Interviewer: The target is toluene monooxygenase from Pseudonocardiaceae, possibly just one domain of it.

Target sequence: MTDVTHEPQLVPLNGIFADDYSQLLIPVMSDDTLAVVAEKIAHHSEGKRVRKRDKAKVVYHEGRKVPMHLTVAEAGIGPLDHVRVDYED

Starting minibinder: SIIDEMKKLLEALQALLKELKKHAKNDEEYNEQIQNIEIVIKYLEKKVDKAEKKGDNEEKKRSLLNIMRKLVRFIKRILRGIKDHIARRKKKQ

Folding the sequences together gives this model.
């Protein structure tokens, strides 16, 4: 239980999608789910620099896959944390 | 003061953003990143104003300053990357 996030807070992330060549500044909210975060990160390059695929996306934080239903706060993701998004295999 | 240092960082961020907008004008590939940077800067401006008006203790102000310093370095890296990429595209005609 992460009651300290009752008021949504802006959490700027260091995001990267799959084979994109650059890391991105991605503002998310502390109550966004990782499913929403994945789409916010993918939005910048999917169908552009990264070929769109008809597959679900997954999120990695600290080298571990994060359950997609968790919020940013519940996952313990903080400002400037690296978040990598990829398509699942 | 800590507030004064935070205000100097905000001024530096605004100057960097203004400079990049000149270089990236009409380059829609980077418009969304520039918009994200603007969103984050506006958020930081609100946090600094709130910290100044509420009289936050020095520990809270120092914590915010440290986050701002890291964010400034990251934003500078992003802006440098955009500028370099734009320069490489111009070589292709």
């Amino acid at each position: 239980m992460t009651d300290v996030t009752h008021e949504p807070q802006l959490v700027p992330l260091n995001g990267i999608f799959a084979d994109d060549y650059s890391q991105l500044l991605i503002p998310v909210m502390s109550d966004d789910t990782l499913a929403v975060v994945a789409e916010k990160i993918a939005h910048h390059s999917e169908g552009k620099r990264v070929r769109k695929r008809d597959k679900a996306k997954v999120v990695y934080h600290e080298g571990r896959k994060v359950p997609m239903h968790l919020t940013v706060a519940e996952a313990g993701i903080g400002p400037l944390d690296h978040v990598r998004v990829d398509y699942e295999d | 003061s800590i507030i004064d240092e935070m205000k100097k960082l905000l001024e530096a961020l605004q100057a960097l953003l203004k400079e990049l907008k000149k270089h990236a004008k009409n380059d829609e590939e980077y418009n969304e990143q520039i918009q994200n940077i603007e969103i984050v800067i506006k958020y930081l401006e609100k946090k600094v104003d709130k910290a100044e008006k509420k009289g936050d203790n020095e520990e809270k102000k120092r914590s915010l300053l440290n986050i701002m310093r890291k964010l400034v370095r990251f934003i500078k890296r992003i802006l440098r990357g955009i500028k370099d990429h734009i320069a490489r595209r111009k070589k292709k005609q």

Designer: All structures here are computer models, and the effects on binding are predicted from them rather than measured.

Interviewer: The first step is Ile37Val, in the binder's second helix, where isoleucine rests against the target's Leu25. Is the variant worth pursuing for binding?

Designer: Yes, it is predicted to bind better, and it becomes the parent sequence. Valine still meets Leu25, and the binder's Tyr43 gains a hydrogen bond to the target's Gln9. Perhaps the shorter side chain lets the helix settle more comfortably.

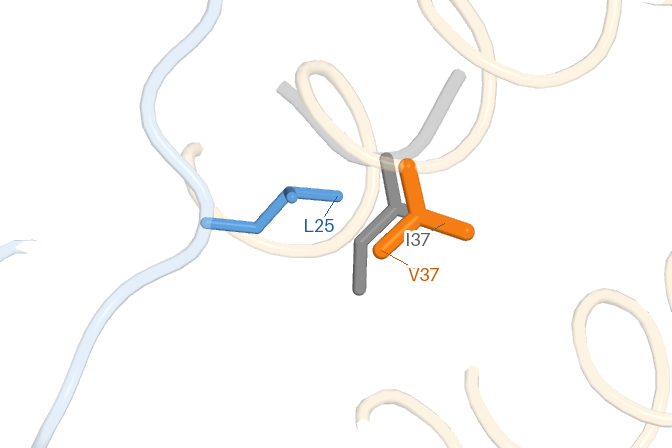
Ile37Val beside the target's Leu25, with the old side chain gray, the new one orange and target residues blue. These views use one predicted model apiece and draw its polar contacts as dashes; a bond that most other predictions lack is treated as absent in the text.

Interviewer: Next come Gln33Met, Asn36Asp and Tyr43Asn. Gln33 and Asn36 hydrogen-bond to the backbone of the target's Leu25 and touch its Leu24 and Pro27, respectively. Tyr43 contacts its Gln9 and Leu10. Say these would impair recognition. True?

Designer: True, predicted recognition suffers, so the parent sequence stays. Met33 only grazes the target's His44, while Asp36 keeps Pro27 and bonds to His44, which the binder's Glu32 lets go. Asn43 keeps only Leu10. Losing the backbone hydrogen bonds is a plausible cause, though the substitutions can't be judged separately.

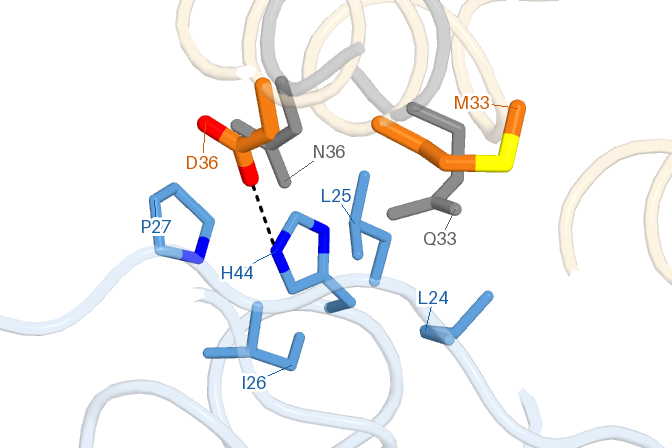
Asn36Asp and Gln33Met with the target's Leu24, Leu25, Ile26, Pro27 and His44.

Interviewer: Lys70, in the binder's third helix, just brushes the target's Leu80. Is binding lost with Lys70Glu?

Designer: No, predicted binding is about the same, and we keep lysine. Glutamate is equally peripheral, which probably explains why reversing the charge matters so little.

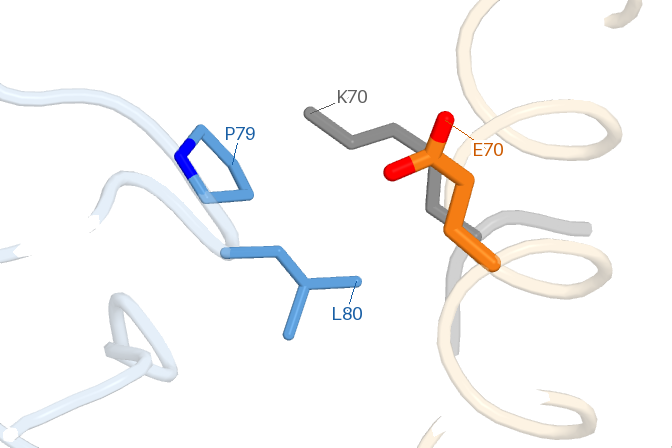
Lys70Glu near the target's Pro79 and Leu80.

Interviewer: The binder's Glu32 hydrogen-bonds to the target's His43 and His44, and Tyr43 still contacts Gln9 and Leu10. Do Glu32Ala and Tyr43Phe together reduce the binder's hold?

Designer: Yes, the modelled hold weakens, and neither is kept. Alanine hardly reaches His44. Phenylalanine stays on Leu10 but has no hydroxyl for Gln9. Both remove hydrogen bonds, so either could contribute.

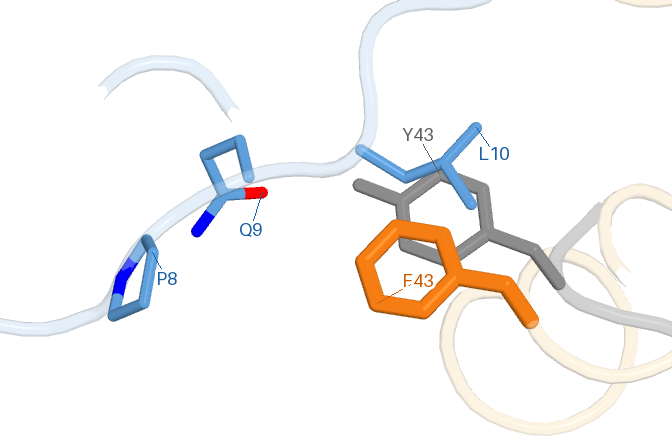
Tyr43Phe beside the target's Pro8, Gln9 and Leu10.

Interviewer: The binder's Leu71 sits against the target's Leu25 and Leu80. Is Leu71Met worth pursuing?

Designer: Not for binding, which is predicted to stay about level, so leucine remains. Methionine keeps both contacts and also reaches the target's Pro12. Either hydrophobic side chain seems to cover this patch adequately.

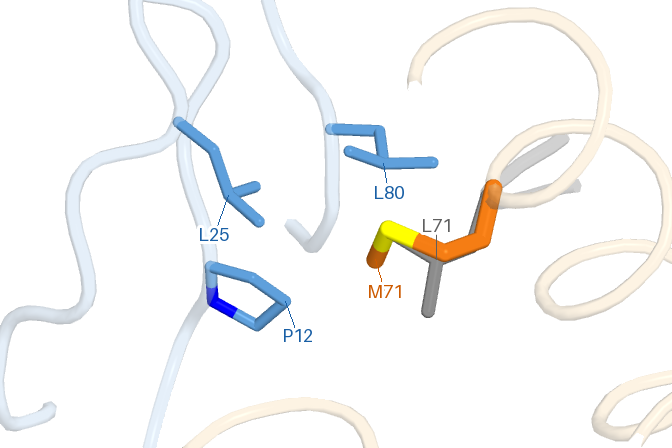
Leu71Met among the target's Pro12, Leu25 and Leu80.

Interviewer: The binder's Glu29 forms a salt bridge with the target's Arg49 and a hydrogen bond with its Tyr21. Suppose I say Glu29Tyr would impair recognition. Am I right?

Designer: Yes, the predicted loss is large, and glutamate stays. The variant has no reliable placement on the target, so I can't describe new contacts. A bulky, neutral ring can't supply the charge that pairs with Arg49, which suggests that this salt bridge helps anchor the helix.

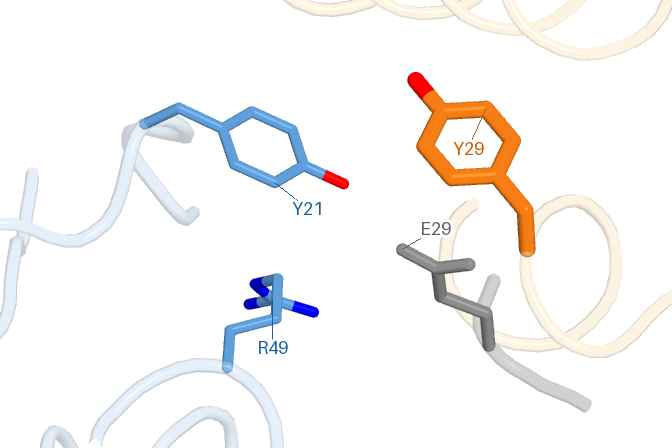
Glu29Tyr laid onto the earlier design's pose, with the target's Tyr21 and Arg49.

Interviewer: Back at the binder's Val37, which lies on the target's Leu25, is binding lost with Val37Ala?

Designer: No, it is roughly preserved in the prediction, though valine is retained. Alanine scarcely reaches Leu25. With both smaller residues favored over isoleucine, fitting into the space may matter more here than making extensive contact.

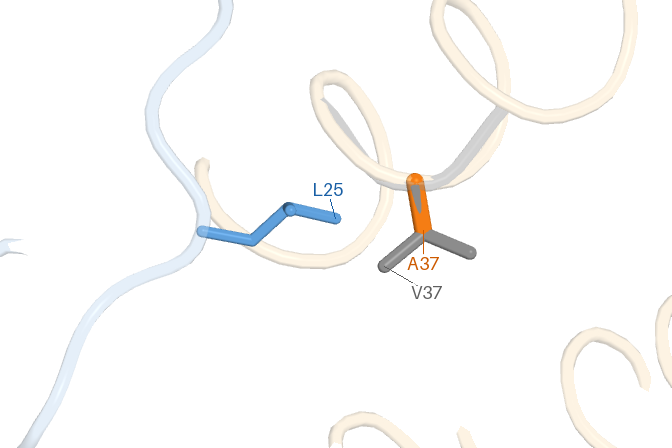
Val37Ala next to the target's Leu25.

Interviewer: Does Glu32Arg loosen the hold? The glutamate bonds to the target's His43 and His44 and also leans on His44.

Designer: Yes, the computed hold is reduced, so the parent sequence stands. Arginine still bonds to His43 and lies against His44, but no longer bonds to it. A carboxylate probably suits these histidines better than a long, positive side chain.

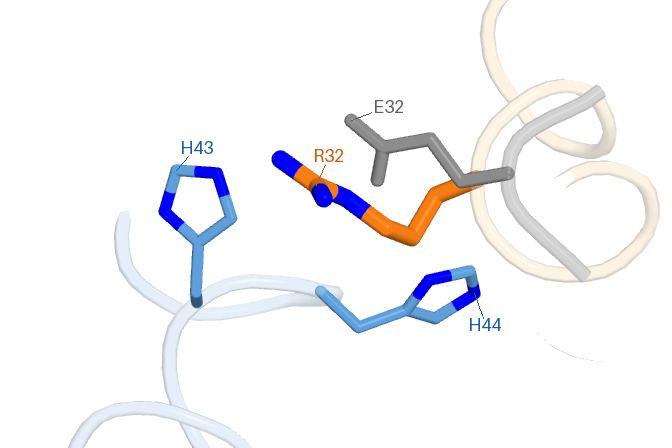
Glu32Arg with the target's His43 and His44.

Interviewer: Now Glu29Pro, Leu71Arg and Ile78Val. Glu29 pairs with the target's Arg49 and Tyr21, Leu71 covers its Leu25 and Leu80, and Ile78 skims Leu25. Is this combination worth pursuing?

Designer: No, it is predicted to bind far worse and is dropped. No dependable binding arrangement emerges. Proline removes the negative charge and can disturb a helix, while arginine brings a charge to a hydrophobic patch. Both are suspects, but no single substitution can be blamed.

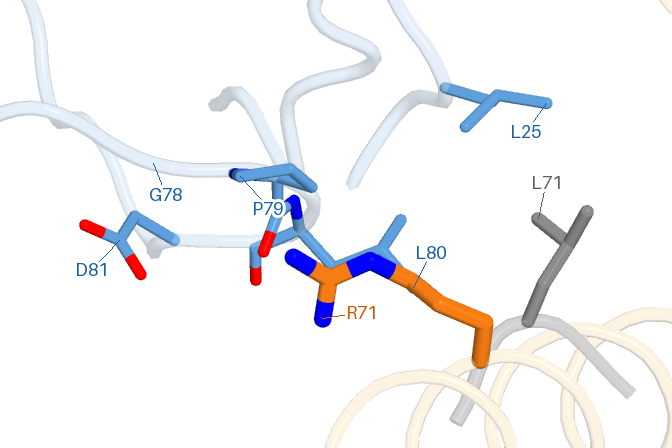
Leu71Arg laid onto the earlier design's pose, near the target's Leu25, Gly78, Pro79, Leu80 and Asp81.

Interviewer: The binder's Val40 nestles against the target's Pro12 and Leu25, and Tyr43 meets its Gln9 and Leu10. Val40Ala with Tyr43Lys would impair recognition: true or false?

Designer: True, and severely so in the prediction, so both are discarded. The model can't settle on where the binder sits. Shrinking valine and replacing an aromatic ring with a charged chain probably strips away hydrophobic packing, although their shares are unknown.

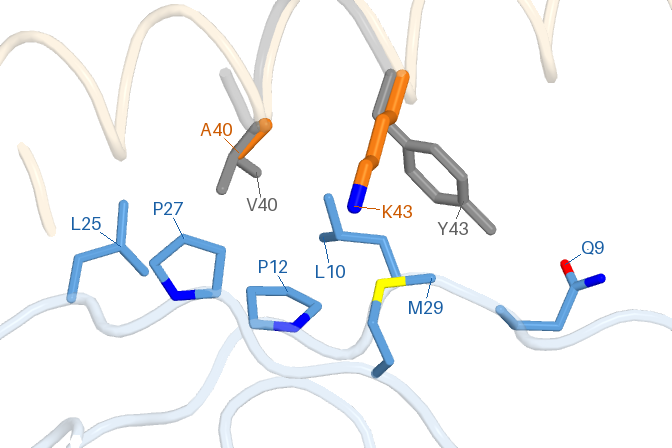
Val40Ala and Tyr43Lys laid onto the earlier design's pose, with the target's Gln9, Leu10, Pro12, Leu25, Pro27 and Met29.

Interviewer: Is binding lost with Lys70Arg, where the lysine only grazes the target's Leu80?

Designer: No, it is expected to hold steady, and lysine stays. Arginine lies along Leu80 and hydrogen-bonds to its backbone, without a clear benefit. At an edge like this, a new bond may do little more than replace one to water.

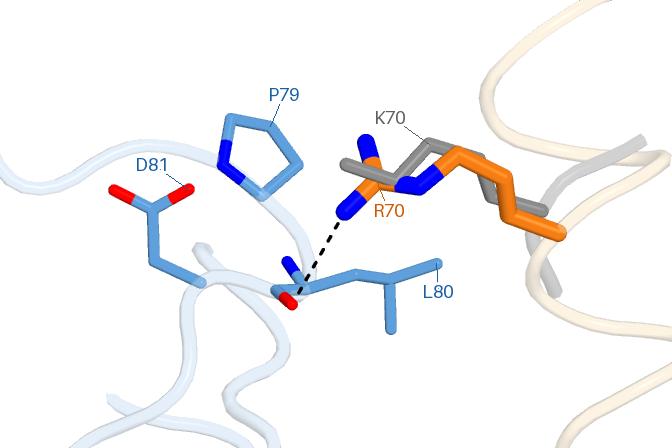
Lys70Arg beside the target's Pro79, Leu80 and Asp81.

Interviewer: In the third helix, Phe74 contacts the target's Asn14, Gln23, Leu24 and Leu25, while Gly81 has no stable contact. Do Phe74Leu and Gly81Gln weaken the hold?

Designer: No, the predicted hold becomes firmer, and this is the new parent sequence. Leu74 keeps those partners except Leu24. Gln81 rests on the target's Ser22 and hydrogen-bonds to its Gln23 backbone. Meanwhile, the binder's Glu32 loses its bond to His44, and Tyr43 its bond to Gln9. Glutamine may extend the interface and steady the helix better than glycine, but leucine could contribute too.

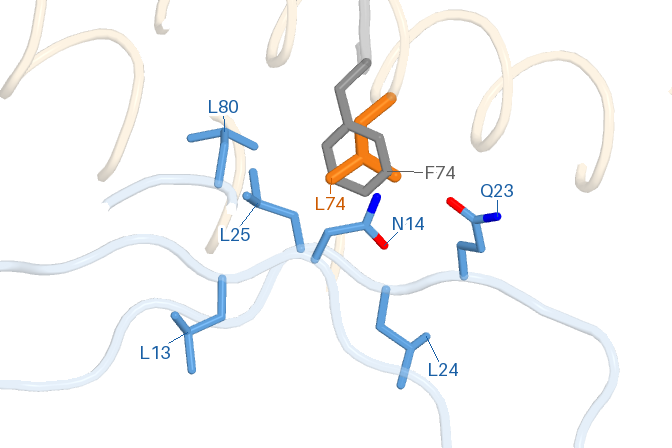
Phe74Leu among the target's Leu13, Asn14, Gln23, Leu24, Leu25 and Leu80.

Interviewer: Asn36 bonds to the target's Leu25 backbone and touches its Pro27, and the binder's Ile67 sits on its Pro79. Is Asn36Ile with Ile67Tyr worth pursuing?

Designer: No, predicted binding falls sharply, and we leave both behind. There is no trustworthy model of the bound arrangement. Isoleucine's side chain can't make that hydrogen bond, and tyrosine might crowd Pro79, but this step can't separate the effects.

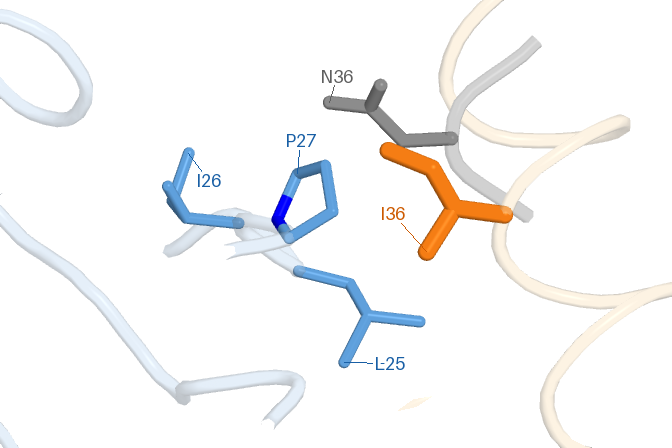
Asn36Ile with the target's Leu25, Ile26 and Pro27.

Interviewer: Consider Tyr30His, Leu44Tyr and Arg77Val. The binder's Tyr30 and Leu44 have no consistent target contact, and Arg77 lies against the target's Gln23. Is it true that these would impair recognition?

Designer: Not true; recognition is predicted to improve, and all three enter the parent sequence. His30 still makes no lasting contact, Tyr44 reaches the target's Pro12, and Val77 keeps Gln23. The binder's Leu74 also gains the target's Leu80, and Ile78 settles onto Leu25. Broader hydrophobic packing is a likely explanation, with the credit belonging to the set.

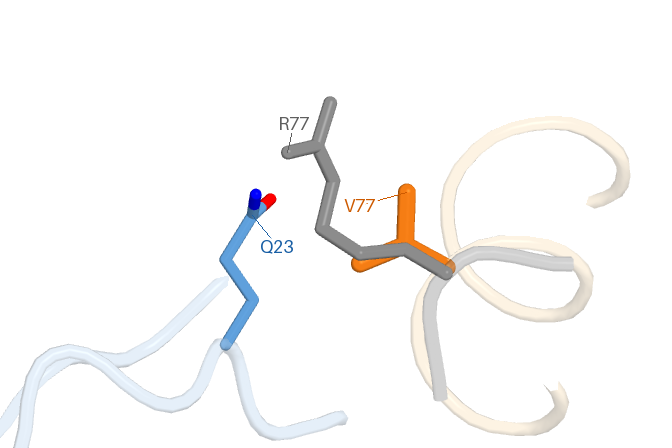
Arg77Val against the target's Gln23.

Interviewer: Lys21, in the binder's first helix, has no regular contact with the target. Is binding lost with Lys21Gln?

Designer: No, the prediction hardly moves, and lysine is kept. Glutamine also stays clear of the target, which fits the result. The binder's Gln33 picks up contact with the target's His44, to no evident effect.

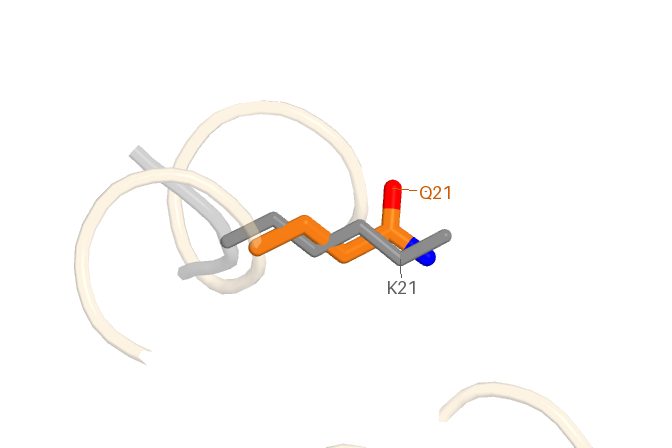
Lys21Gln, with no target residue close enough to be drawn.

Interviewer: Take Asn36Ile alone, where asparagine still bonds to the target's Leu25 backbone and touches Pro27. Does it reduce the hold?

Designer: Yes, the modelled hold is greatly reduced, so asparagine stays. Isoleucine contacts Leu25 and Pro27, but the hydrogen bond disappears and the binder shifts. Its Glu32 loses the target's His43, and its Val37 and Val40 leave Leu25. Asparagine's amide probably positions the helix along the target's strand, a job that hydrophobic contact alone doesn't do.

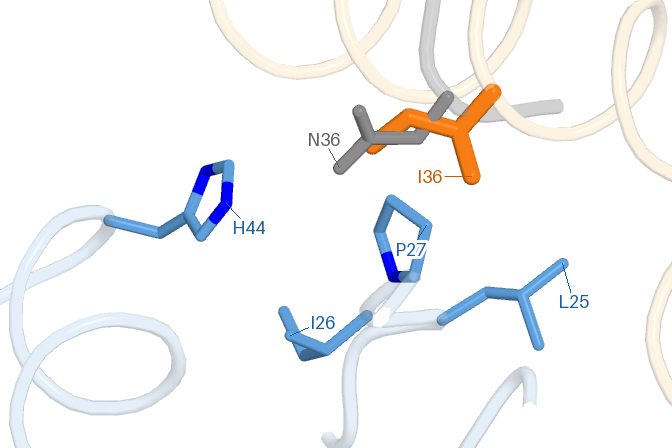
Asn36Ile near the target's Leu25, Ile26, Pro27 and His44.

Interviewer: What about Tyr43Phe, Leu71Phe and Arg88Ile? Tyr43 now rests only on the target's Leu10, Leu71 covers its Leu25 and Leu80, and Arg88 has no persistent contact. Are they worth pursuing?

Designer: Not for binding, which is predicted to be much the same, so the parent sequence stands. Both phenylalanines keep their predecessors' contacts, Ile88 remains off the interface, and the binder's Asn36 adds packing against Leu25. With the Gln9 bond already gone, tyrosine's hydroxyl seems dispensable.

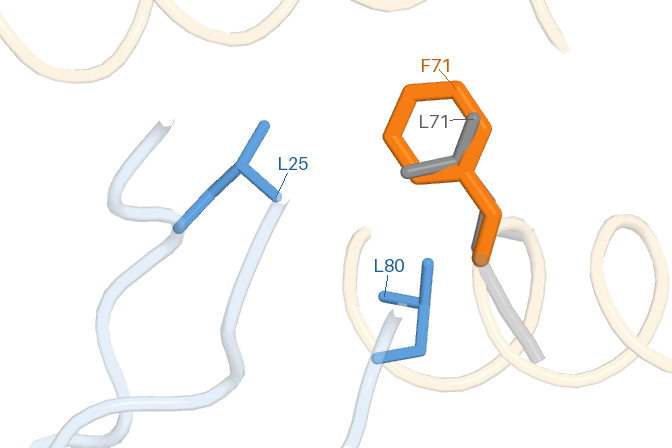
Leu71Phe against the target's Leu25 and Leu80.

Interviewer: Which design comes out best overall?

Designer: The one carrying Tyr30His, Ile37Val, Leu44Tyr, Phe74Leu, Arg77Val and Gly81Gln. It is predicted to bind far better than the starting design, with a confidently modelled interface.

Final sequence: SIIDEMKKLLEALQALLKELKKHAKNDEEHNEQIQNVEIVIKYYEKKVDKAEKKGDNEEKKRSLLNIMRKLVRLIKVILRQIKDHIARRKKKQ

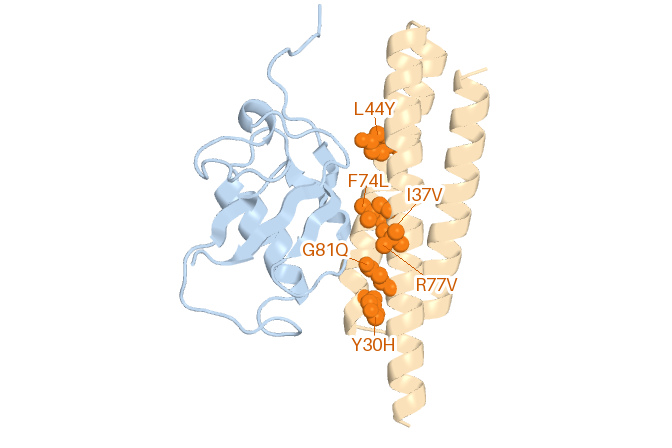
The whole final complex, with the target pale blue, the binder pale orange and side chains that differ from the start as orange spheres.

Interviewer: So what does this target want from a binder?

Designer: The predictions favor hydrophobic cover around the target's Leu25, Pro12 and Leu80, supplied by the binder's Val37, Val40, Tyr44, Leu71, Leu74 and Ile78. Position 37 prefers something smaller than isoleucine, while 71 accepts several hydrophobic shapes. An aromatic ring at 43 suits the target's Leu10.

They also favor precise polar partners: Glu29 for the target's Arg49, Glu32 for its His43, and Asn36 for its Leu25 backbone. Gln33 bonds to that same backbone and Gln81 to that of Gln23, though neither is varied alone. Binder positions 21 and 70 look tolerant.

The predictions argue against tyrosine at 29, arginine at 32 and isoleucine at 36. Less certainly, since the evidence comes from combinations, they disfavor shrinking Val40 or putting a charge at 43 or 71.